Engineer: The target is a bacterial nucleotidyltransferase family protein: MITDQQKEIVLKHLKPLHPFKVGIFGSYARGENSCQSDLDILVSLDYSKRISLLDLIGVEQDISDELGIKVDLVTEKSLSPLIRPYVEQDINYIFK

The starting minibinder, our first template, is: QSEREKYIDELAEILAEIELRKQRRLKREYTGEHKLSKYMEEELRRLAYEDAEKIVISYFENQ

Computed backbone of the complex, before any changes:
């Protein structure tokens, strides 16, 4: 799992998107991460505000640059129904 | 307009490939399967095209 300082960095960069939930899932949440593992972040967004794919890519890159970890920022909207139950078993919410 | 359309198509492809790689990795990690459904691929490409169109049109309108 990521440190409290890393959590603060993640949340700092996501704040302008006004998420109502943020969670860590995948290998980092399971404690199975290696130095080559992606940090998987699930963000819940209110799409009544126009948030573009480019906005998400920009935030993802900013987090990755500051942490020095490859980051995959995933929205609930983009999450496949096939993998959603598995993600829900892993997820560790850092903001709710 | 063909120059503008060329930039839209190129940017849309870049945005789509970034998102598709992410989704394929997640599917492989959780299910062992690499391929996304046609529906999901088409939806991701549609969203990428919409974003690319907005970006490029705004750029040319500010010239």
């Amino acid at each position: 799992m990521i440190t409290d300082q890393q959590k603060e960095i993640v949340l700092k960069h996501l704040k302008p998107l006004h998420p109502f939930k943020v969670g860590i899932f995948g290998s980092y949440a399971r404690g199975e991460n290696s130095c080559q593992s992606d940090l998987d972040i699930l963000v819940s967004l209110d799409y009544s505000k126009r948030i573009s794919l480019l906005d998400l890519i920009g935030v993802e890159q900013d987090i990755s640059d500051e942490l020095g970890i490859k980051v995959d920022l995933v929205t609930e909207k983009s999450l496949s129904p096939l993998i959603r139950p598995y993600v829900e078993q892993d997820i560790n919410y850092i903001f709710k | 307009q063909s120059e503008r359309e060329k930039y839209i198509d190129e940017l849309a492809e870049i945005l789509a490939e970034i998102e598709l790689r992410k989704q394929r990795r997640l599917k492989r990690e959780y299910t062992g399967e690499h391929k996304l459904s046609k529906y999901m691929e088409e939806e991701l490409r549609r969203l990428a095209y919409e974003d690319a169109e907005k970006i490029v049109i705004s750029y040319f309108e500010n010239q």

What is the site like?

Analyst: Binder helix 1 meets the target's acidic Asp38, Asp40, Glu60 and Asp72, and a hydrophobic patch around Phe25, Ile83 and Tyr86. Helix 2 reaches target Ser52, Leu53, Leu54 and Ser80. All structures and binding changes here are computed predictions, not observations. Each variant is compared with the template, the best design so far.

Engineer: Should I worry about Arg25Thr?

Analyst: Yes, predicted binding is far worse. Binder Arg25 forms salt bridges with target Asp38, Asp40 and Asp72. The variant has no reliable pose, but short, neutral threonine presumably cannot satisfy that acidic cluster.

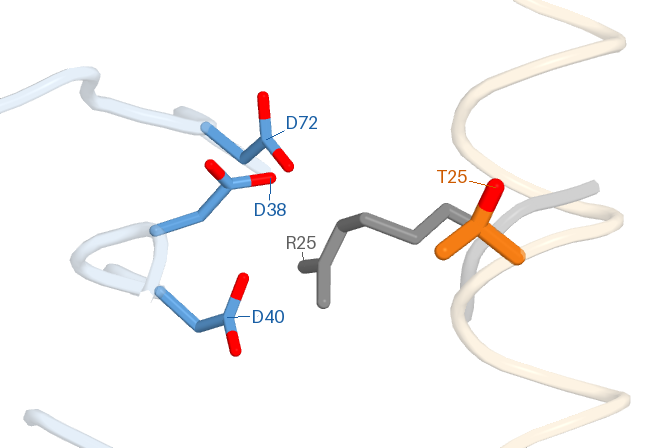
Arg25Thr, with the old side chain gray, the new one orange, and target Asp38, Asp40 and Asp72 blue. Only one of the repeated predictions is pictured each time, with dashes for its possible hydrogen bonds; the text follows the consensus of the predictions, so the two can differ.

Engineer: How does Ile18Phe/Tyr30Trp fare?

Analyst: It is predicted to fare worse. Binder Ile18 rests against target Ile57, while Tyr30 sits in the hydrophobic patch and hydrogen-bonds to target Asp90 and the Gly26 backbone. Either larger replacement may fit poorly, though the new pose is uncertain.

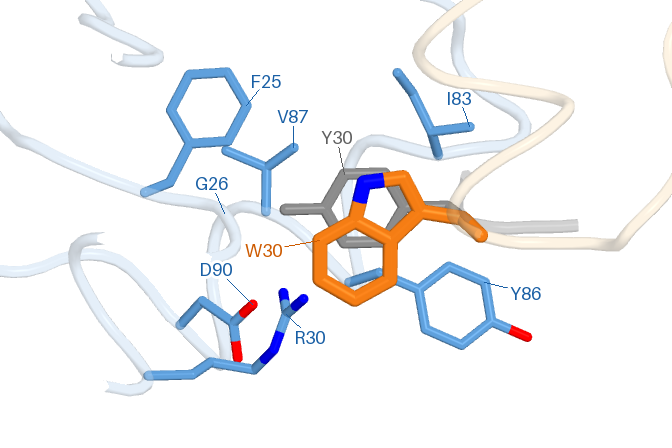
Tyr30Trp beside target Phe25, Ile83, Tyr86 and Asp90.

Engineer: Verdict on Lys54Met?

Analyst: About neutral in the prediction, so the template stays. Methionine removes a positive charge near target Arg50, but only grazes that residue and Ser52.

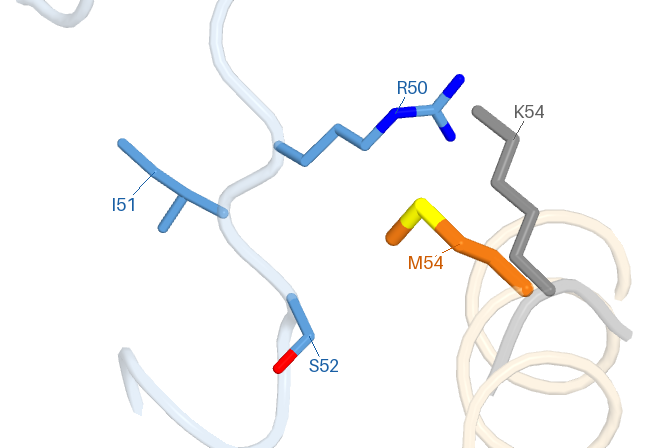
Lys54Met near target Arg50 and Ser52, with the old binder overlaid on the new pose.

Engineer: Is Lys22Glu/Arg25His/Met40Gln cause for concern?

Analyst: Yes, binding is predicted to worsen. Binder Lys22 pairs with target Glu60, Arg25 with the aspartates, and Met40 touches target Ser80. No dependable pose emerges, but losing positive charges and adding an acid probably suits this acidic surface badly.

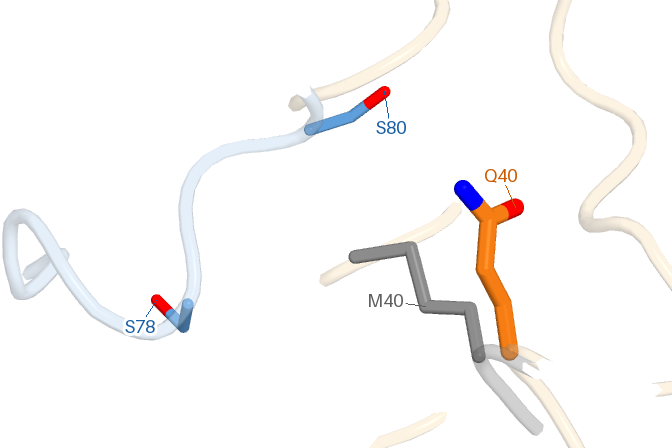
Met40Gln near target Ser78 and Ser80, with the variant overlaid on the earlier pose.

Engineer: How does Lys22Met/Asp51Ala compare?

Analyst: Its predicted binding is worse. Methionine cannot keep the salt bridge to target Glu60, and alanine lacks the carboxylate of binder Asp51, which hydrogen-bonds to the target's Leu53 backbone. Either loss could matter, and the new geometry is unresolved.

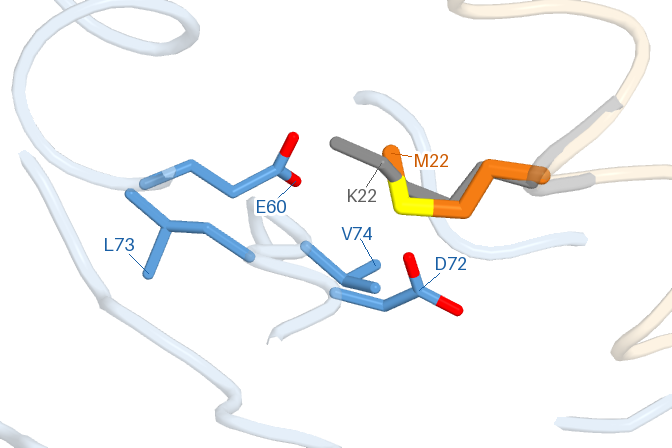
Lys22Met beside target Glu60, Asp72, Leu73 and Val74.

Engineer: Your verdict on Lys27His/Thr31Leu/Leu47Ile?

Analyst: Beneficial, as modelled, and it becomes the template. Binder Lys27 and Thr31 hardly reach the target, whereas His27 hydrogen-bonds to its Ser80 and Leu31 nestles against its Leu82, Ile83 and Tyr86. Binder Ile47 only brushes target Leu53. Better coverage of the hydrophobic patch plausibly helps, though no substitution is isolated.

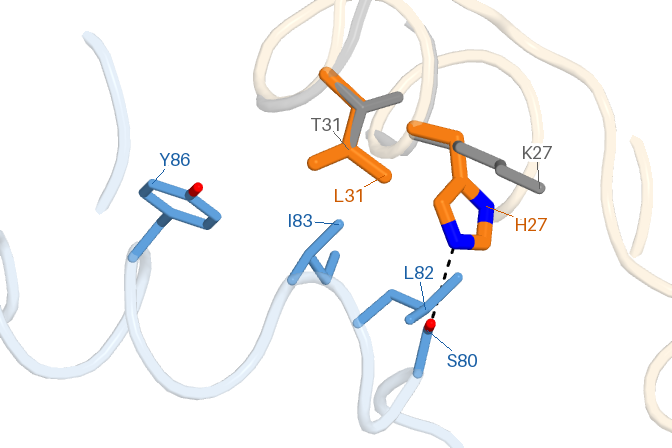
Thr31Leu and Lys27His with target Ser80, Leu82, Ile83 and Tyr86.

Engineer: Should Leu26Arg/Leu31Glu worry me?

Analyst: Yes, weaker binding is expected. Both leucines cover the hydrophobic patch, with binder Leu26 against target Phe25 and Ile83. The variant cannot be placed reliably, but burying charges there is probably costly.

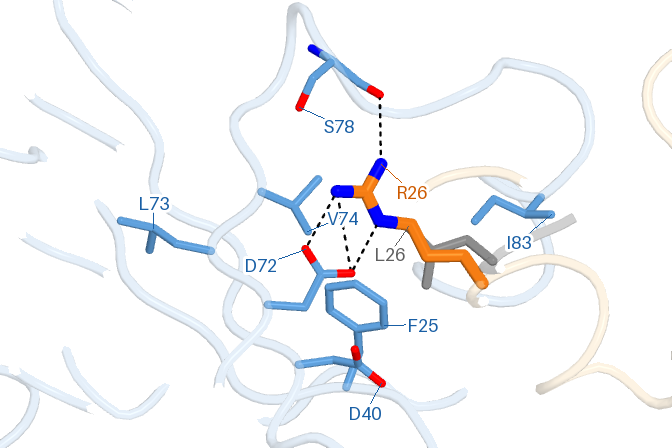
Leu26Arg among target Phe25, Asp40, Asp72, Val74 and Ile83.

Engineer: How does Leu31Gln/Asp51Glu do?

Analyst: Worse, by prediction. Binder Gln31 keeps target Ile83 but gives up Leu82 and Tyr86, while Glu51 retains the bond to the target's Leu53 backbone. Binder Leu15 also loses target Leu54, so reduced nonpolar packing may be responsible.

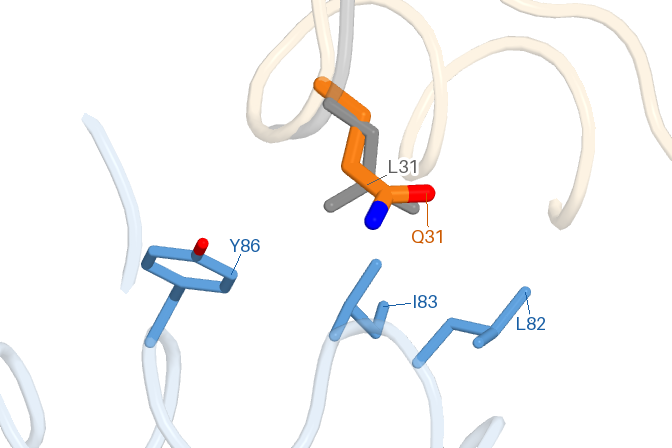
Leu31Gln beside target Leu82, Ile83 and Tyr86.

Engineer: Verdict on Leu31Tyr/Asp51Gln?

Analyst: Predicted to be detrimental. Binder Tyr31 gains a hydrogen bond to the target's Leu82 backbone but leaves Ile83. Binder Gln51 and His27 lack the template's hydrogen bonds to target Leu53 and Ser80, respectively, and these losses may outweigh the gain.

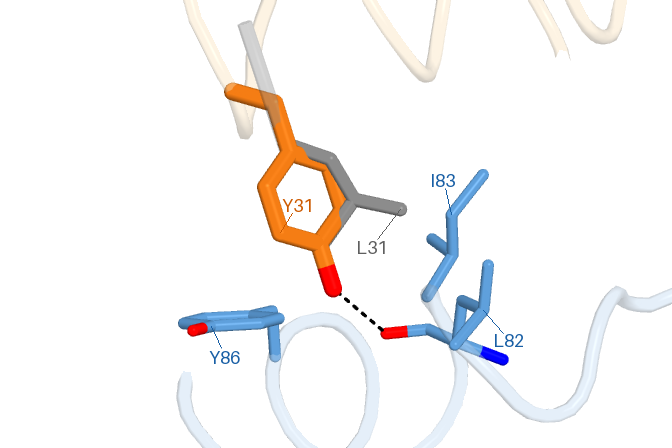
Leu31Tyr beside target Leu82, Ile83 and Tyr86.

Engineer: Should I worry about Glu43Tyr/Lys54Met?

Analyst: No, predicted binding improves, and both carry forward. Neither old residue holds a steady contact. Now binder Tyr43 hydrogen-bonds to the target's Lys77 backbone, and Met54 lies against target Arg50 and Ser52. Binder Leu44, Ile47 and Ile55 also gain contacts, suggesting helix 2 sits more snugly. Lys54Met alone is neutral on the earlier template, which hints at Tyr43 without isolating it.

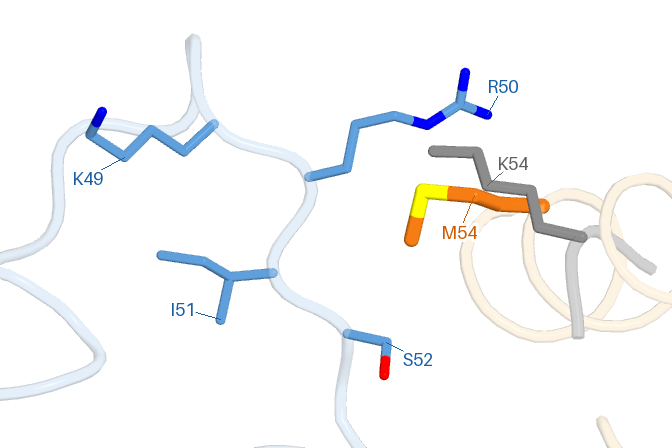
Lys54Met near target Lys49, Arg50, Ile51 and Ser52.

Engineer: How does Tyr30Gln/Leu31Lys fare?

Analyst: It fares worse in the prediction. Binder Gln30 loses tyrosine's hydrogen bonds and its contact with target Phe25 and Val87, while Lys31 lets go of target Ile83. These flexible polar residues probably cover the patch poorly.

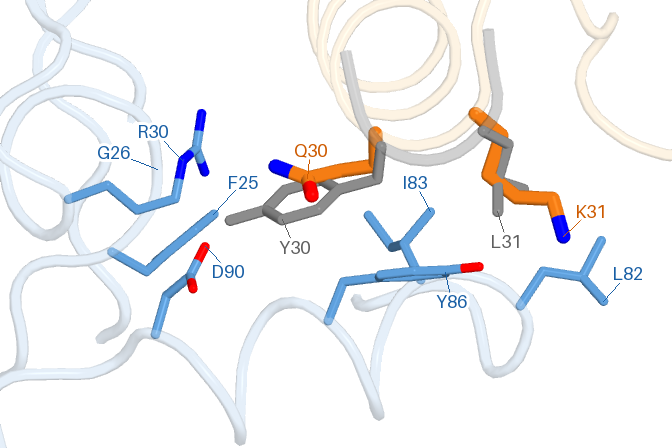
Tyr30Gln and Leu31Lys with target Phe25, Ile83, Tyr86 and Asp90.

Engineer: Your call on Glu29Asp/Leu31Tyr/Ile47Ala?

Analyst: Strongly detrimental, as computed. Binder Asp29, perhaps too short, loses the salt bridge to target Arg30, and Ala47 no longer reaches target Lys77. Binder Tyr31 adds contact with target Leu82, but nearby His27 loses its hold on target Ser80 and Ile83.

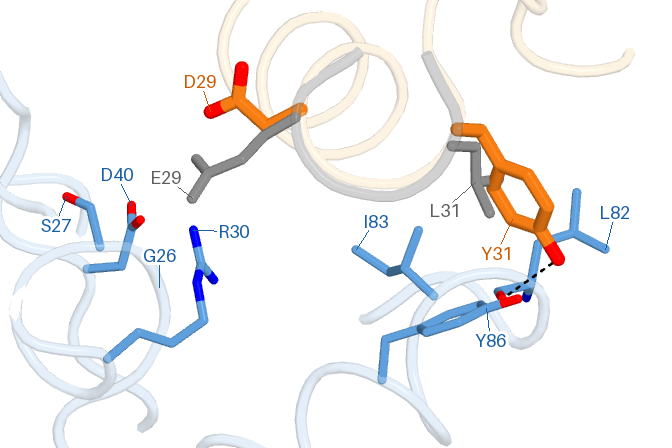
Leu31Tyr and Glu29Asp with target Arg30, Leu82, Ile83 and Tyr86.

Engineer: Is His34Glu/Met40Phe cause for concern?

Analyst: No, it is predicted to enhance binding and becomes the template. Binder loop position 34 has no stable target contact either way, and Phe40 meets target Ser80 and Pro81 just as methionine does. The contacts don't explain the gain.

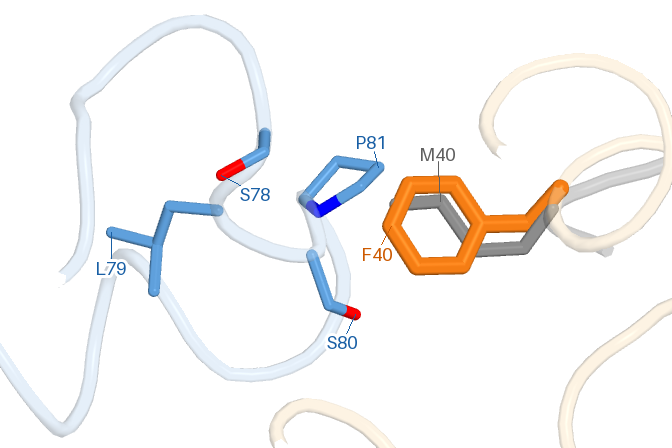
Met40Phe beside target Ser78, Leu79, Ser80 and Pro81.

Engineer: How does Leu31Lys/Asp51Leu/Ile55Trp compare?

Analyst: Its modelled binding is far worse. Binder Lys31 and Trp55 keep their predecessors' partners, but Leu51 loses the bond to the target's Leu53 backbone, and both it and Met54 leave target Ser52. That lost anchoring may contribute, as may charge on the hydrophobic patch.

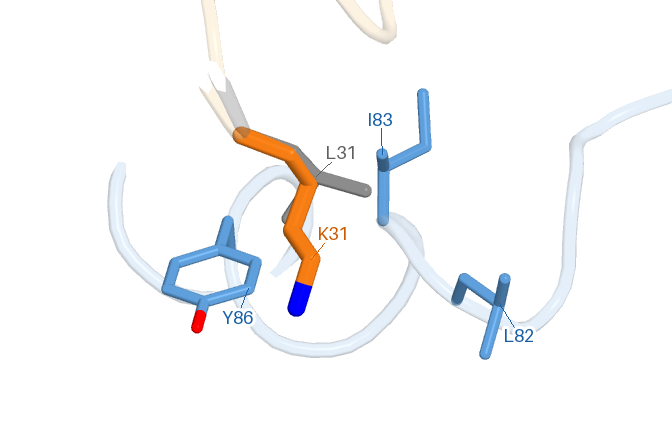
Leu31Lys beside target Leu82, Ile83 and Tyr86.

Engineer: Verdict on Leu44Gln/Ile55Glu?

Analyst: Predicted to be very detrimental. Binder Leu44 rests on target Ser78, whereas glutamine merely skims Ser80. Binder Glu55 gains a bond to the target's Leu53 backbone but abandons Leu54. The new polar contact apparently cannot repay the lost packing.

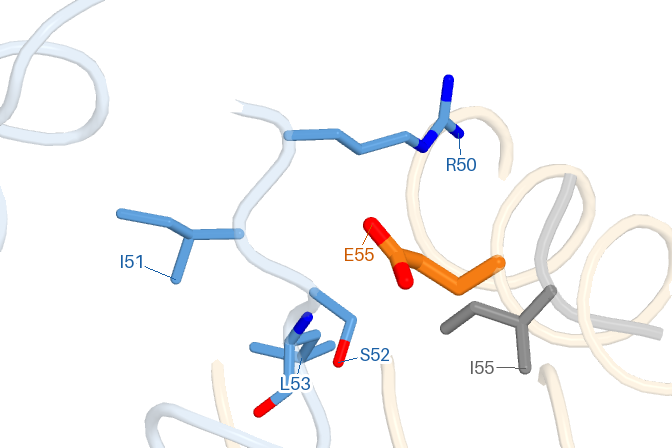
Ile55Glu near target Ser52 and Leu53, with the old binder overlaid on the new pose.

Engineer: Should Glu19Leu worry me?

Analyst: No, binding is expected to improve, and it carries forward. Binder Leu19 gives up a hydrogen bond to target Ser78 but stays against Leu53, probably a better match for a nonpolar side chain. Binder Lys22 also gains a salt bridge to target Asp72, while Gln23 and Leu26 pick up target Leu79 and Val74, respectively.

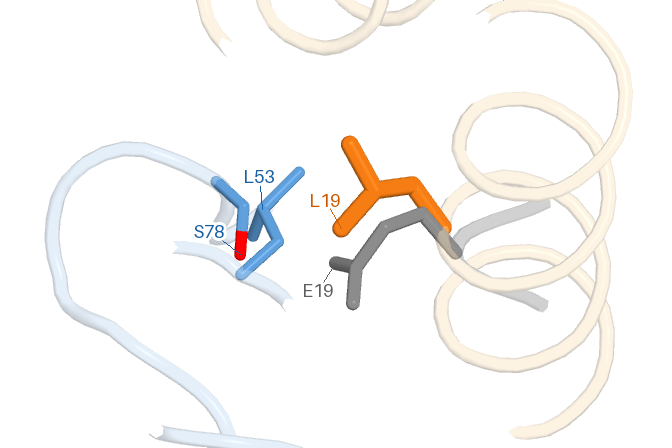
Glu19Leu with target Leu53 and Ser78.

Engineer: How does Phe40Ser/Ile47Lys fare?

Analyst: Far worse, by prediction. Binder Phe40 covers target Leu79, Ser80 and Pro81, a loop that serine scarcely reaches. Binder Lys47 loses isoleucine's contact with target Lys77, possibly through charge repulsion.

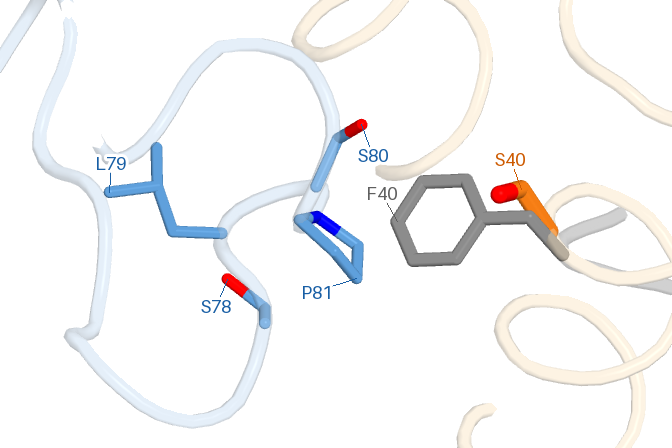
Phe40Ser beside target Ser78, Leu79, Ser80 and Pro81.

Engineer: Which design is best overall?

Analyst: The one carrying Glu19Leu/Lys27His/Thr31Leu/His34Glu/Met40Phe/Glu43Tyr/Leu47Ile/Lys54Met. Its interface is confidently modelled, and its predicted binding is far better than the starting design's: QSEREKYIDELAEILAEILLRKQRRLHREYLGEEKLSKYFEEYLRRIAYEDAEMIVISYFENQ

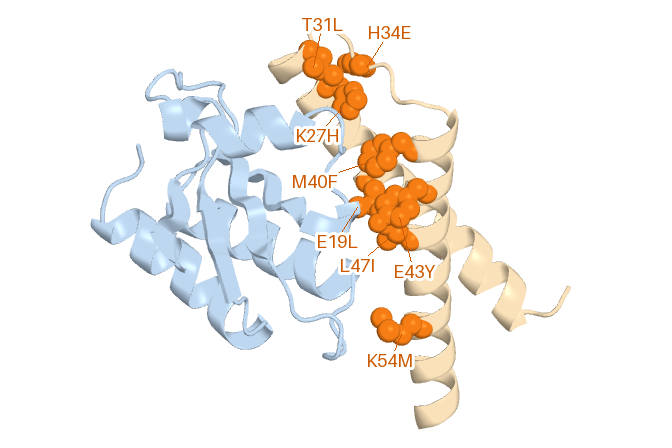
The final complex, with the target pale blue, the binder pale orange, and side chains that differ from the start as orange spheres.

Engineer: What does this target want from a binder?

Analyst: The predictions favor positive charge facing its acidic cluster, from binder Arg25 and probably Lys22. They favor leucine at binder positions 19, 26 and 31 against nonpolar surface, with Tyr30 and His27 supplying both packing and hydrogen bonds. On helix 2, they favor hydrophobic side chains at 40, 44, 47 and 55, plus Tyr43 and Asp51 bonding to the target's backbone.

They disfavor removing those positive charges, replacing Tyr30 or Asp51, and putting small, polar or charged residues at the hydrophobic positions. Of these preferences, only Arg25 and Leu19 rest on single substitutions; the others are inferred from combined changes.